User: What surface does this nanobody cover on the CRISPR-associated endoribonuclease Cas2 from Methylothermaceae? Here are the sequences.

Target: MSLHQKRPHLVCYDIADPGRLGRVHRYLKKTGLALQYSVFLLHVNARQLEKIHAALERVIDPVEDDIRIYPLPLQPQWESFGQPMWPETFVPQTLPLPPESGMVE

Starting nanobody: QVQLVESGGGLVQAGGSLRLSCAASGLIFSIYTFGWFRQAPGKEREFVAAISGSGSTRYADSVKGRFTISRDNSKNTQYLQMNSLKPEDTAVYYCAANFLGIRPDAGSYDYWGQGTQVTVSS

Structure prediction before any mutation:
């Protein structure tokens, strides 16, 4: 992964303690888009991922807790069924935009 | 693409030692958790050891005091030093990786190597 190139990542977690669970959730809400309570979409490069890892490591219990991360393609395909998780107008802020829309990375 | 490649397996007499290596690529080595699992024929894959990015370790009770997990970030390689080997240590040993955590369940690990055979003769 390029140190400077941002790409989308899915972060999923299973935190045993309710207090730690809330702290992880609050942190990730500041860094990305909640797809579900314990699933987030982040648009980050390698350095940002290192910072996120350090922040999460300070909160979790590594013996009891589990945090997973999955890099996605630069232009992931996605669909939503049922009730939308967020307004359509906010989705482009966390996913790559077409060049004509102005914002990349 | 994440790749994990084990090496260092082989045949050894009981009481002997082996060091397994796992070279990793396609991930930020310095922050990922690495582990070892093993599977004997007809048995379920079982946890052996794990080491976090910060150096925290966990061992299965059956290997505690005999096995040591370590990592060398400059070589993108983690190691399992196995001492005082017993015939019951005979298994295929798998390198595993996960973003964060040292839980002993195989389901917590997203990436796996192909395995290396360790055979301990009596």
């Amino acid at each position: 992964m390029s140190l400077h190139q941002k790409r989308p990542h899915l972060v999923c977690y299973d935190i045993a303690d309710p207090g730690r669970l809330g702290r992880v959730h609050r942190y990730l809400k500041k860094t990305g888009l909640a797809l579900q309570y314990s699933v987030f979409l982040l648009h980050v490069n390698a350095r940002q991922l290192e910072k996120i890892h350090a922040a999460l490591e300070r909160v979790i219990d590594p013996v009891e807790d589990d945090i997973r991360i999955y890099p996605l393609p630069l232009q992931p395909q996605w669909e939503s069924f049922g009730q939308p998780m967020w307004p359509e107008t906010f989705v482009p802020q966390t996913l790559p935009l077409p060049p004509e829309s102005g914002m990349v990375e | 693409q994440v790749q994990l490649v084990e090496s260092g397996g082989g045949l050894v007499q009981a009481g002997g030692s082996l060091r397994l290596s796992c070279a990793a690529s396609g991930l930020i080595f310095s922050i990922y958790t690495f582990g070892w699992f093993r599977q004997a024929p007809g048995k379920e894959r079982e946890f052996v050891a794990a080491i976090s990015g910060s150096g925290s370790t966990r061992y299965a009770d059956s290997v505690k005091g005999r096995f040591t997990i370590s990592r060398d970030n400059s070589k993108n390689t983690q190691y399992l030093q196995m001492n005082s080997l017993k015939p019951e240590d005979t298994a295929v040993y798998y390198c595993a990786a996960n973003f964060l955590g040292i839980r002993p369940d195989a389901g917590s690990y997203d990436y796996w190597g192909q395995g290396t055979q360790v055979t301990v003769s009596s």

Expert: It covers one face of a helix (target Ala46 to Glu57), the following loop (Ile60 to Asp65) and a strand (Asp66 to Pro71), mostly through CDR3. Numbering is sequential along each chain, not by an antibody scheme. Every structure and outcome here is computed, and nothing is measured.

User: What do the CDR3 swaps N98D and F99I do together?

Expert: Binder Asn98 hydrogen-bonds to target Asp66, while Phe99 lies against target Leu49, His53, Ile67 and Ile69. Predicted affinity falls sharply, and no reliable binding arrangement emerges. Aspartate may repel Asp66, and isoleucine may fill the ring's space poorly, but this round cannot separate the two.

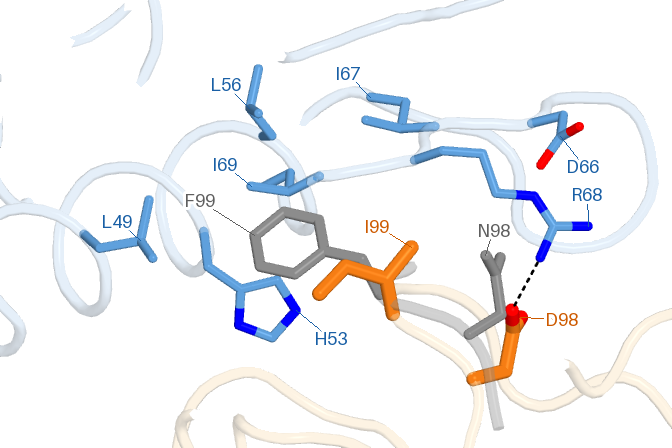
N98D and F99I near target Leu49, His53, Asp66 and Ile69, with old side chains gray, new ones orange and target residues blue. These views use one predicted model apiece and draw its polar contacts as dashes; the text goes by what most predictions agree on, which may be fewer bonds.

User: And I102L, in the same loop?

Expert: Ile102 touches target Pro62 and Val63, with a backbone hydrogen bond to Pro62. The swap is predicted to be helpful, and this design becomes the current lead. Leucine keeps that bond. Binder Arg58 and Arg103 now rest on target Val63, although several polar links elsewhere disappear. Leucine's different branching may let the loop settle better.

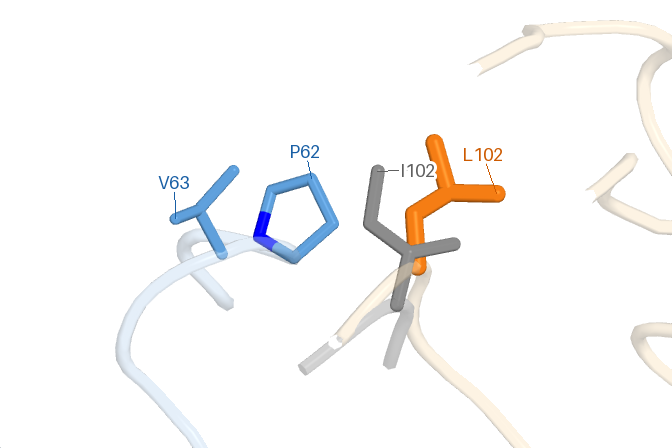
I102L beside target Pro62 and Val63.

User: What about Y32I in CDR1?

Expert: Tyr32 only grazes target Ile69. Predicted affinity drops steeply. Isoleucine makes no lasting contact, but so small a loss hardly explains the result; tyrosine may support the binder's own loops.

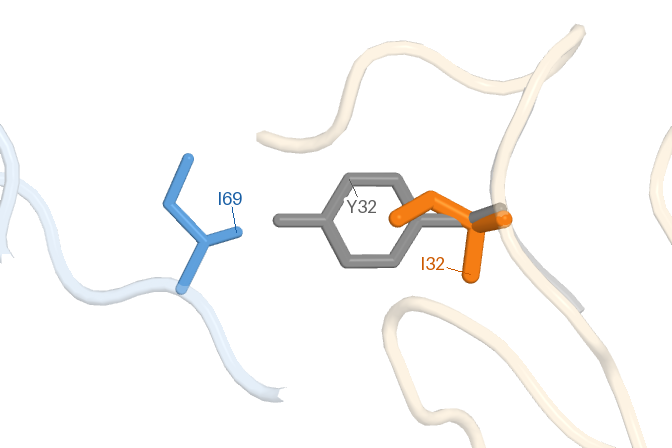
Y32I near target Ile69.

User: How does D110Y fare in CDR3?

Expert: Asp110 forms a salt bridge with target Arg68 and both hydrogen-bonds to and leans on target Tyr70. The change is predicted to be very harmful. Tyrosine still touches Tyr70 but makes neither polar link, suggesting that the negative charge matters here.

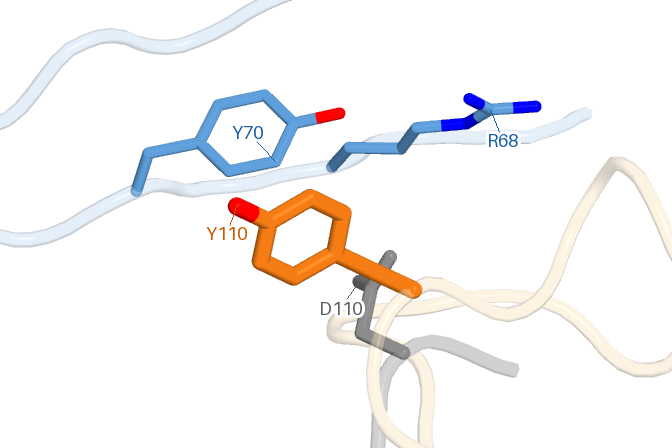
D110Y with target Arg68 and Tyr70.

User: What happens with F99L?

Expert: In the current lead, Phe99 sits against target Leu49, His53 and Ile69, and its backbone hydrogen-bonds to His53. Predicted affinity falls a long way, and the binder's placement becomes uncertain. Leucine is also hydrophobic, so the patch probably needs the ring's breadth and flatness.

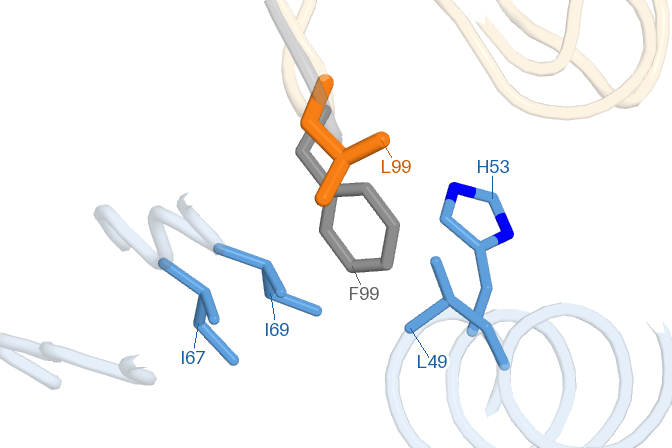
F99L among target Leu49, His53, Ile67 and Ile69.

User: And Y111K, at the end of CDR3?

Expert: Tyr111 brushes target Pro71. A large fall in affinity is predicted. Lysine just reaches target Ile69, and contacts shift along the loop: some form, but binder Asp110 loses its salt bridge to target Arg68. Tyrosine may help hold its neighbour in position.

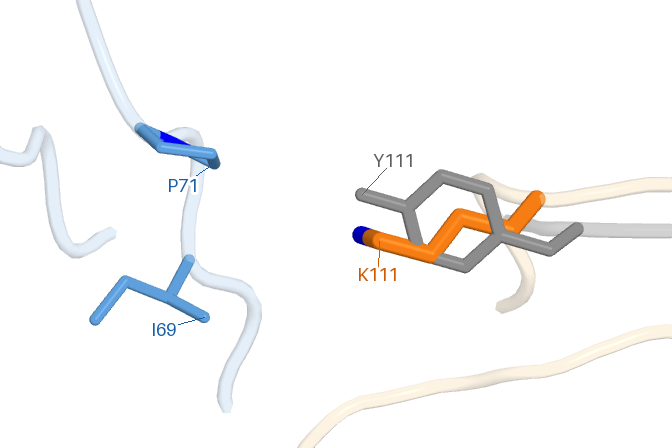
Y111K near target Ile69 and Pro71.

User: What does reversing a charge with R103D do?

Expert: Arg103, in CDR3, lies along target Val63, Asp65 and Asp66. The reversal is predicted to be severely harmful, leaving no dependable model of the complex. An added negative charge is probably repelled by this acidic stretch.

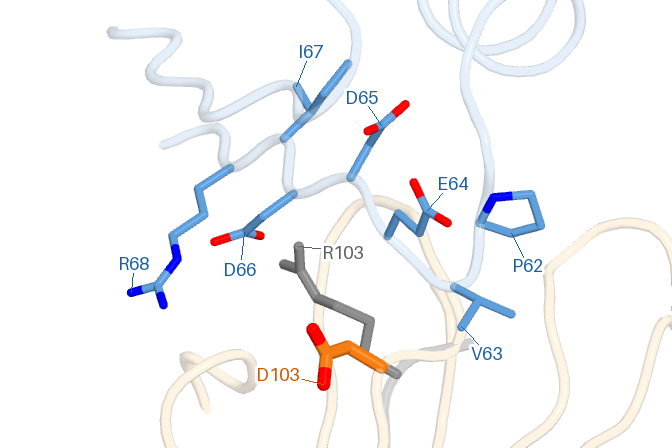
R103D by target Val63, Glu64, Asp65 and Asp66.

User: How about L100H?

Expert: Leu100, also in CDR3, nestles among target His53, Leu56, Glu57, Ile60 and Ile67. Predicted affinity falls. Histidine keeps most of these neighbours, exchanging Leu56 for Pro62, but a polar ring likely suits the largely hydrophobic pocket less well.

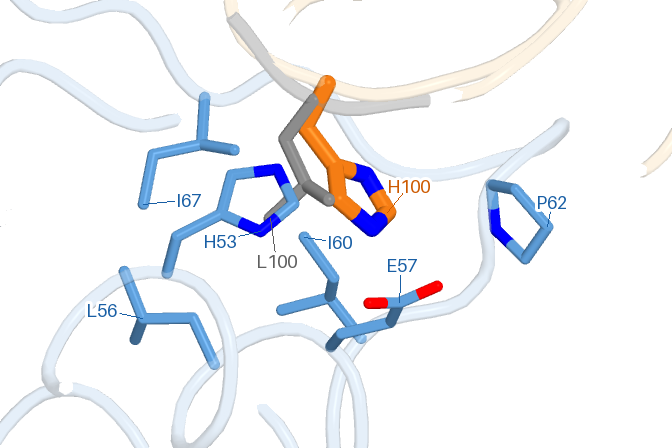
L100H among target His53, Leu56, Glu57, Ile60, Pro62 and Ile67.

User: And R103F?

Expert: This replaces the arginine lying on target Val63, Asp65 and Asp66. Predicted affinity is much lower. Phenylalanine still touches both aspartates but offers them no opposite charge, so bulk alone seems insufficient.

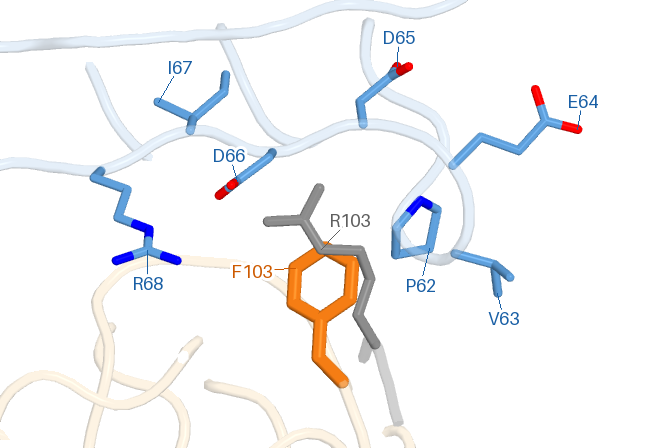
R103F by target Val63, Asp65 and Asp66.

User: What about Y32W with Y111F?

Expert: The two tyrosines make glancing contact with target Ile69 and Pro71, respectively. Together the swaps are predicted to be very harmful. Tryptophan presses on Ile69, phenylalanine has no stable contact, and binder Arg58 and Arg103 leave target Val63. Keeping aromatic rings is apparently not enough, though neither swap can be blamed individually.

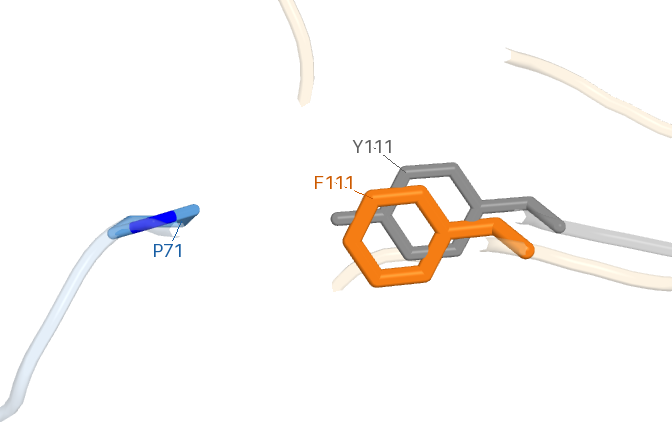
Y111F near target Pro71.

User: What does P104I do in CDR3?

Expert: Pro104 has no persistent contact with the target. Predicted affinity rises, and the swap joins I102L in the current lead. Isoleucine stays clear of the target too, but binder Arg103 trades its contact with target Val63 for a hydrogen bond to the backbone of target Glu64. Removing proline's constraint may let the loop adjust.

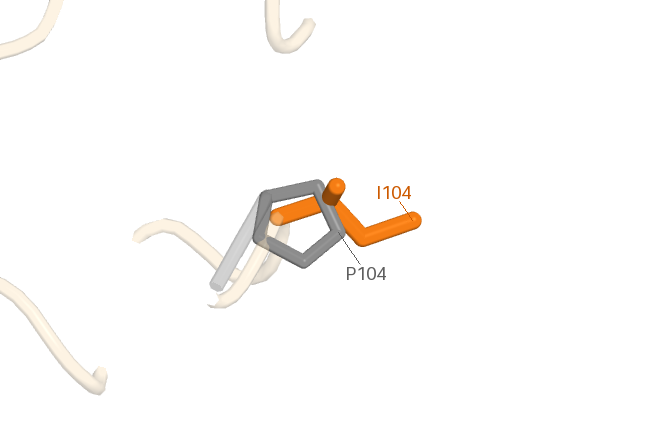
P104I, with no target residue close enough to be drawn.

User: And L100S?

Expert: Leucine fills the pocket lined by target His53, Leu56, Glu57, Ile60 and Ile67. Serine is predicted to be harmful. It hydrogen-bonds to Glu57, while binder Ser54 loses its own bond to that residue. Vacating the pocket probably costs more than the new polar contact returns.

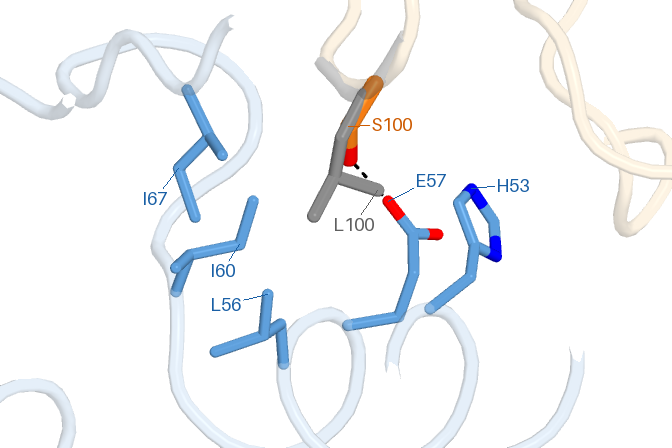
L100S among target His53, Leu56, Glu57, Ile60 and Ile67.

User: What about Y32G?

Expert: Tyr32 has just its light touch on target Ile69. Predicted affinity falls heavily. Glycine makes no lasting contact, and the binder shifts: its Ile28 leaves target Ala46 and Leu49, while its Ser52 gains a hydrogen bond to target Glu57. This fits a shaping role for the tyrosine.

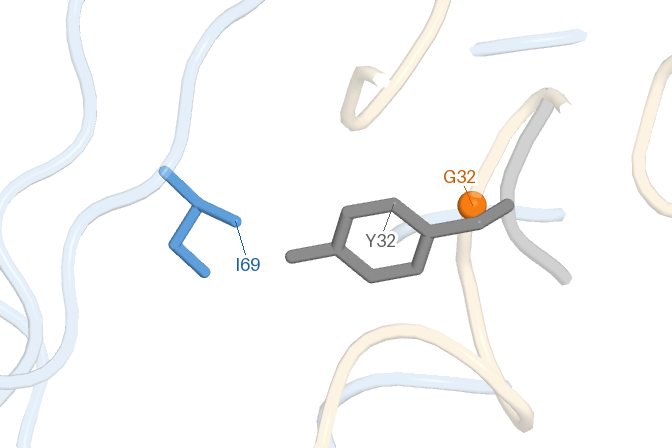
Y32G near target Ile69.

User: How do R103H and D110M fare together?

Expert: Arg103 hydrogen-bonds to the backbone of target Glu64 and rests on Asp66; Asp110 pairs with target Arg68 and Tyr70. The combination is predicted to be strongly harmful. Histidine bonds to the backbone of target Asp65 and still touches Asp66, while methionine lies on target Ile69 and Tyr70 with no salt bridge. Losing either charge could be responsible.

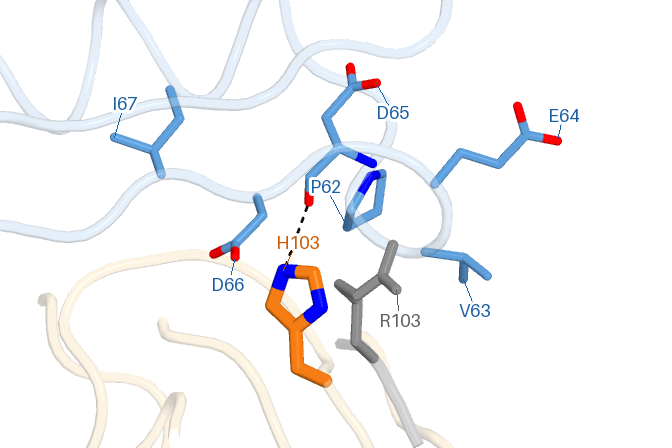
R103H by target Glu64, Asp65 and Asp66.

User: And L100R?

Expert: Leu100 still occupies its pocket between target His53, Leu56, Glu57, Ile60 and Ile67. Predicted affinity plunges, and no trustworthy docking remains. Despite the nearby Glu57, a long charged side chain is probably hard to bury here.

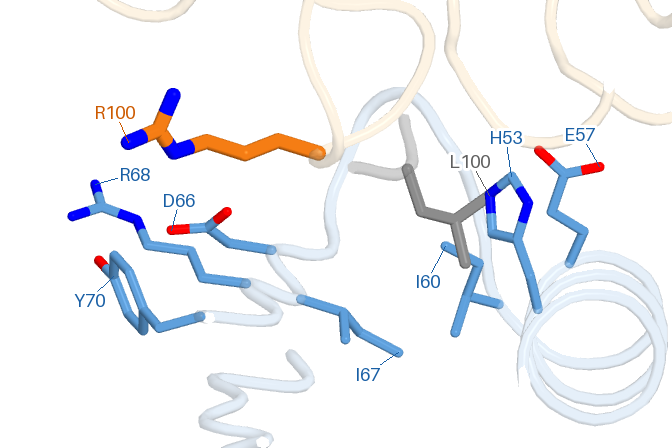
L100R near target His53, Glu57, Ile60 and Ile67.

User: What about S56I in CDR2 with N98K?

Expert: In the current lead, neither binder Ser56 nor Asn98 holds a consistent target contact. The pair is predicted to be helpful, and both swaps are kept. Lys98 forms a salt bridge with target Asp66, while Ile56 stays off the target. The bridge is a plausible cause, but neither swap is tested alone.

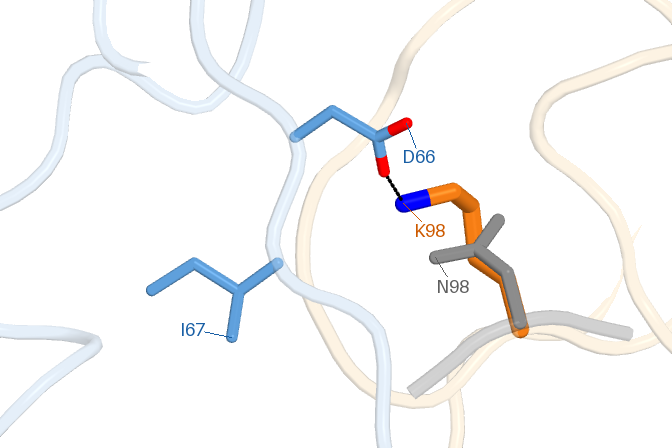
N98K beside target Asp66 and Ile67.

User: Which design comes out best overall?

Expert: The one carrying S56I, N98K, I102L and P104I. Its predicted affinity is far above that of the start, and its interface is modelled with confidence.

Final nanobody: QVQLVESGGGLVQAGGSLRLSCAASGLIFSIYTFGWFRQAPGKEREFVAAISGSGITRYADSVKGRFTISRDNSKNTQYLQMNSLKPEDTAVYYCAAKFLGLRIDAGSYDYWGQGTQVTVSS

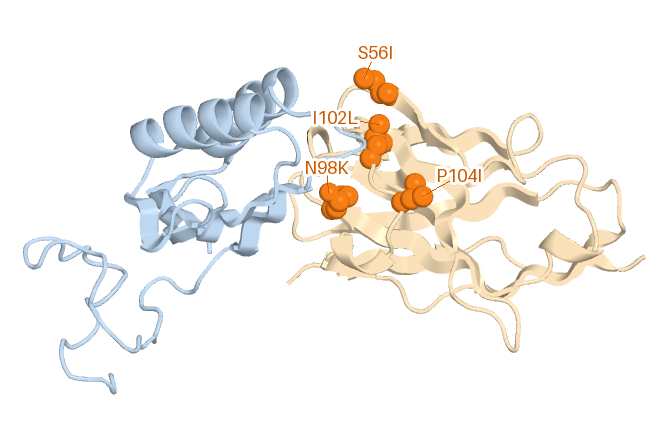
The final complex, with the target pale blue, the binder pale orange and side chains that differ from the start as orange spheres.

User: So what does this target want from a binder?

Expert: The predictions favor a hydrophobic centre bordered by complementary charges. Binder Phe99 supplies a flat ring against target Leu49, His53 and Ile69, and Leu100 fills the pocket by target Leu56, Ile60 and Ile67. Binder Ile28 and Ile31 also cover the helix, though neither is varied.

Around that centre, the predictions favor binder Arg103, and probably Lys98, facing the acidic stretch from target Glu64 to Asp66, with binder Asp110 facing target Arg68 and Tyr70. Leucine at binder position 102 and isoleucine at 104 are preferred, perhaps for loop shape.

They disfavor polar or charged side chains at binder position 100, an aliphatic substitute for Phe99, negative charge near the acidic stretch, and removing the charge at 103 or 110. They also favor keeping binder Tyr32 and Tyr111, however little these touch the target.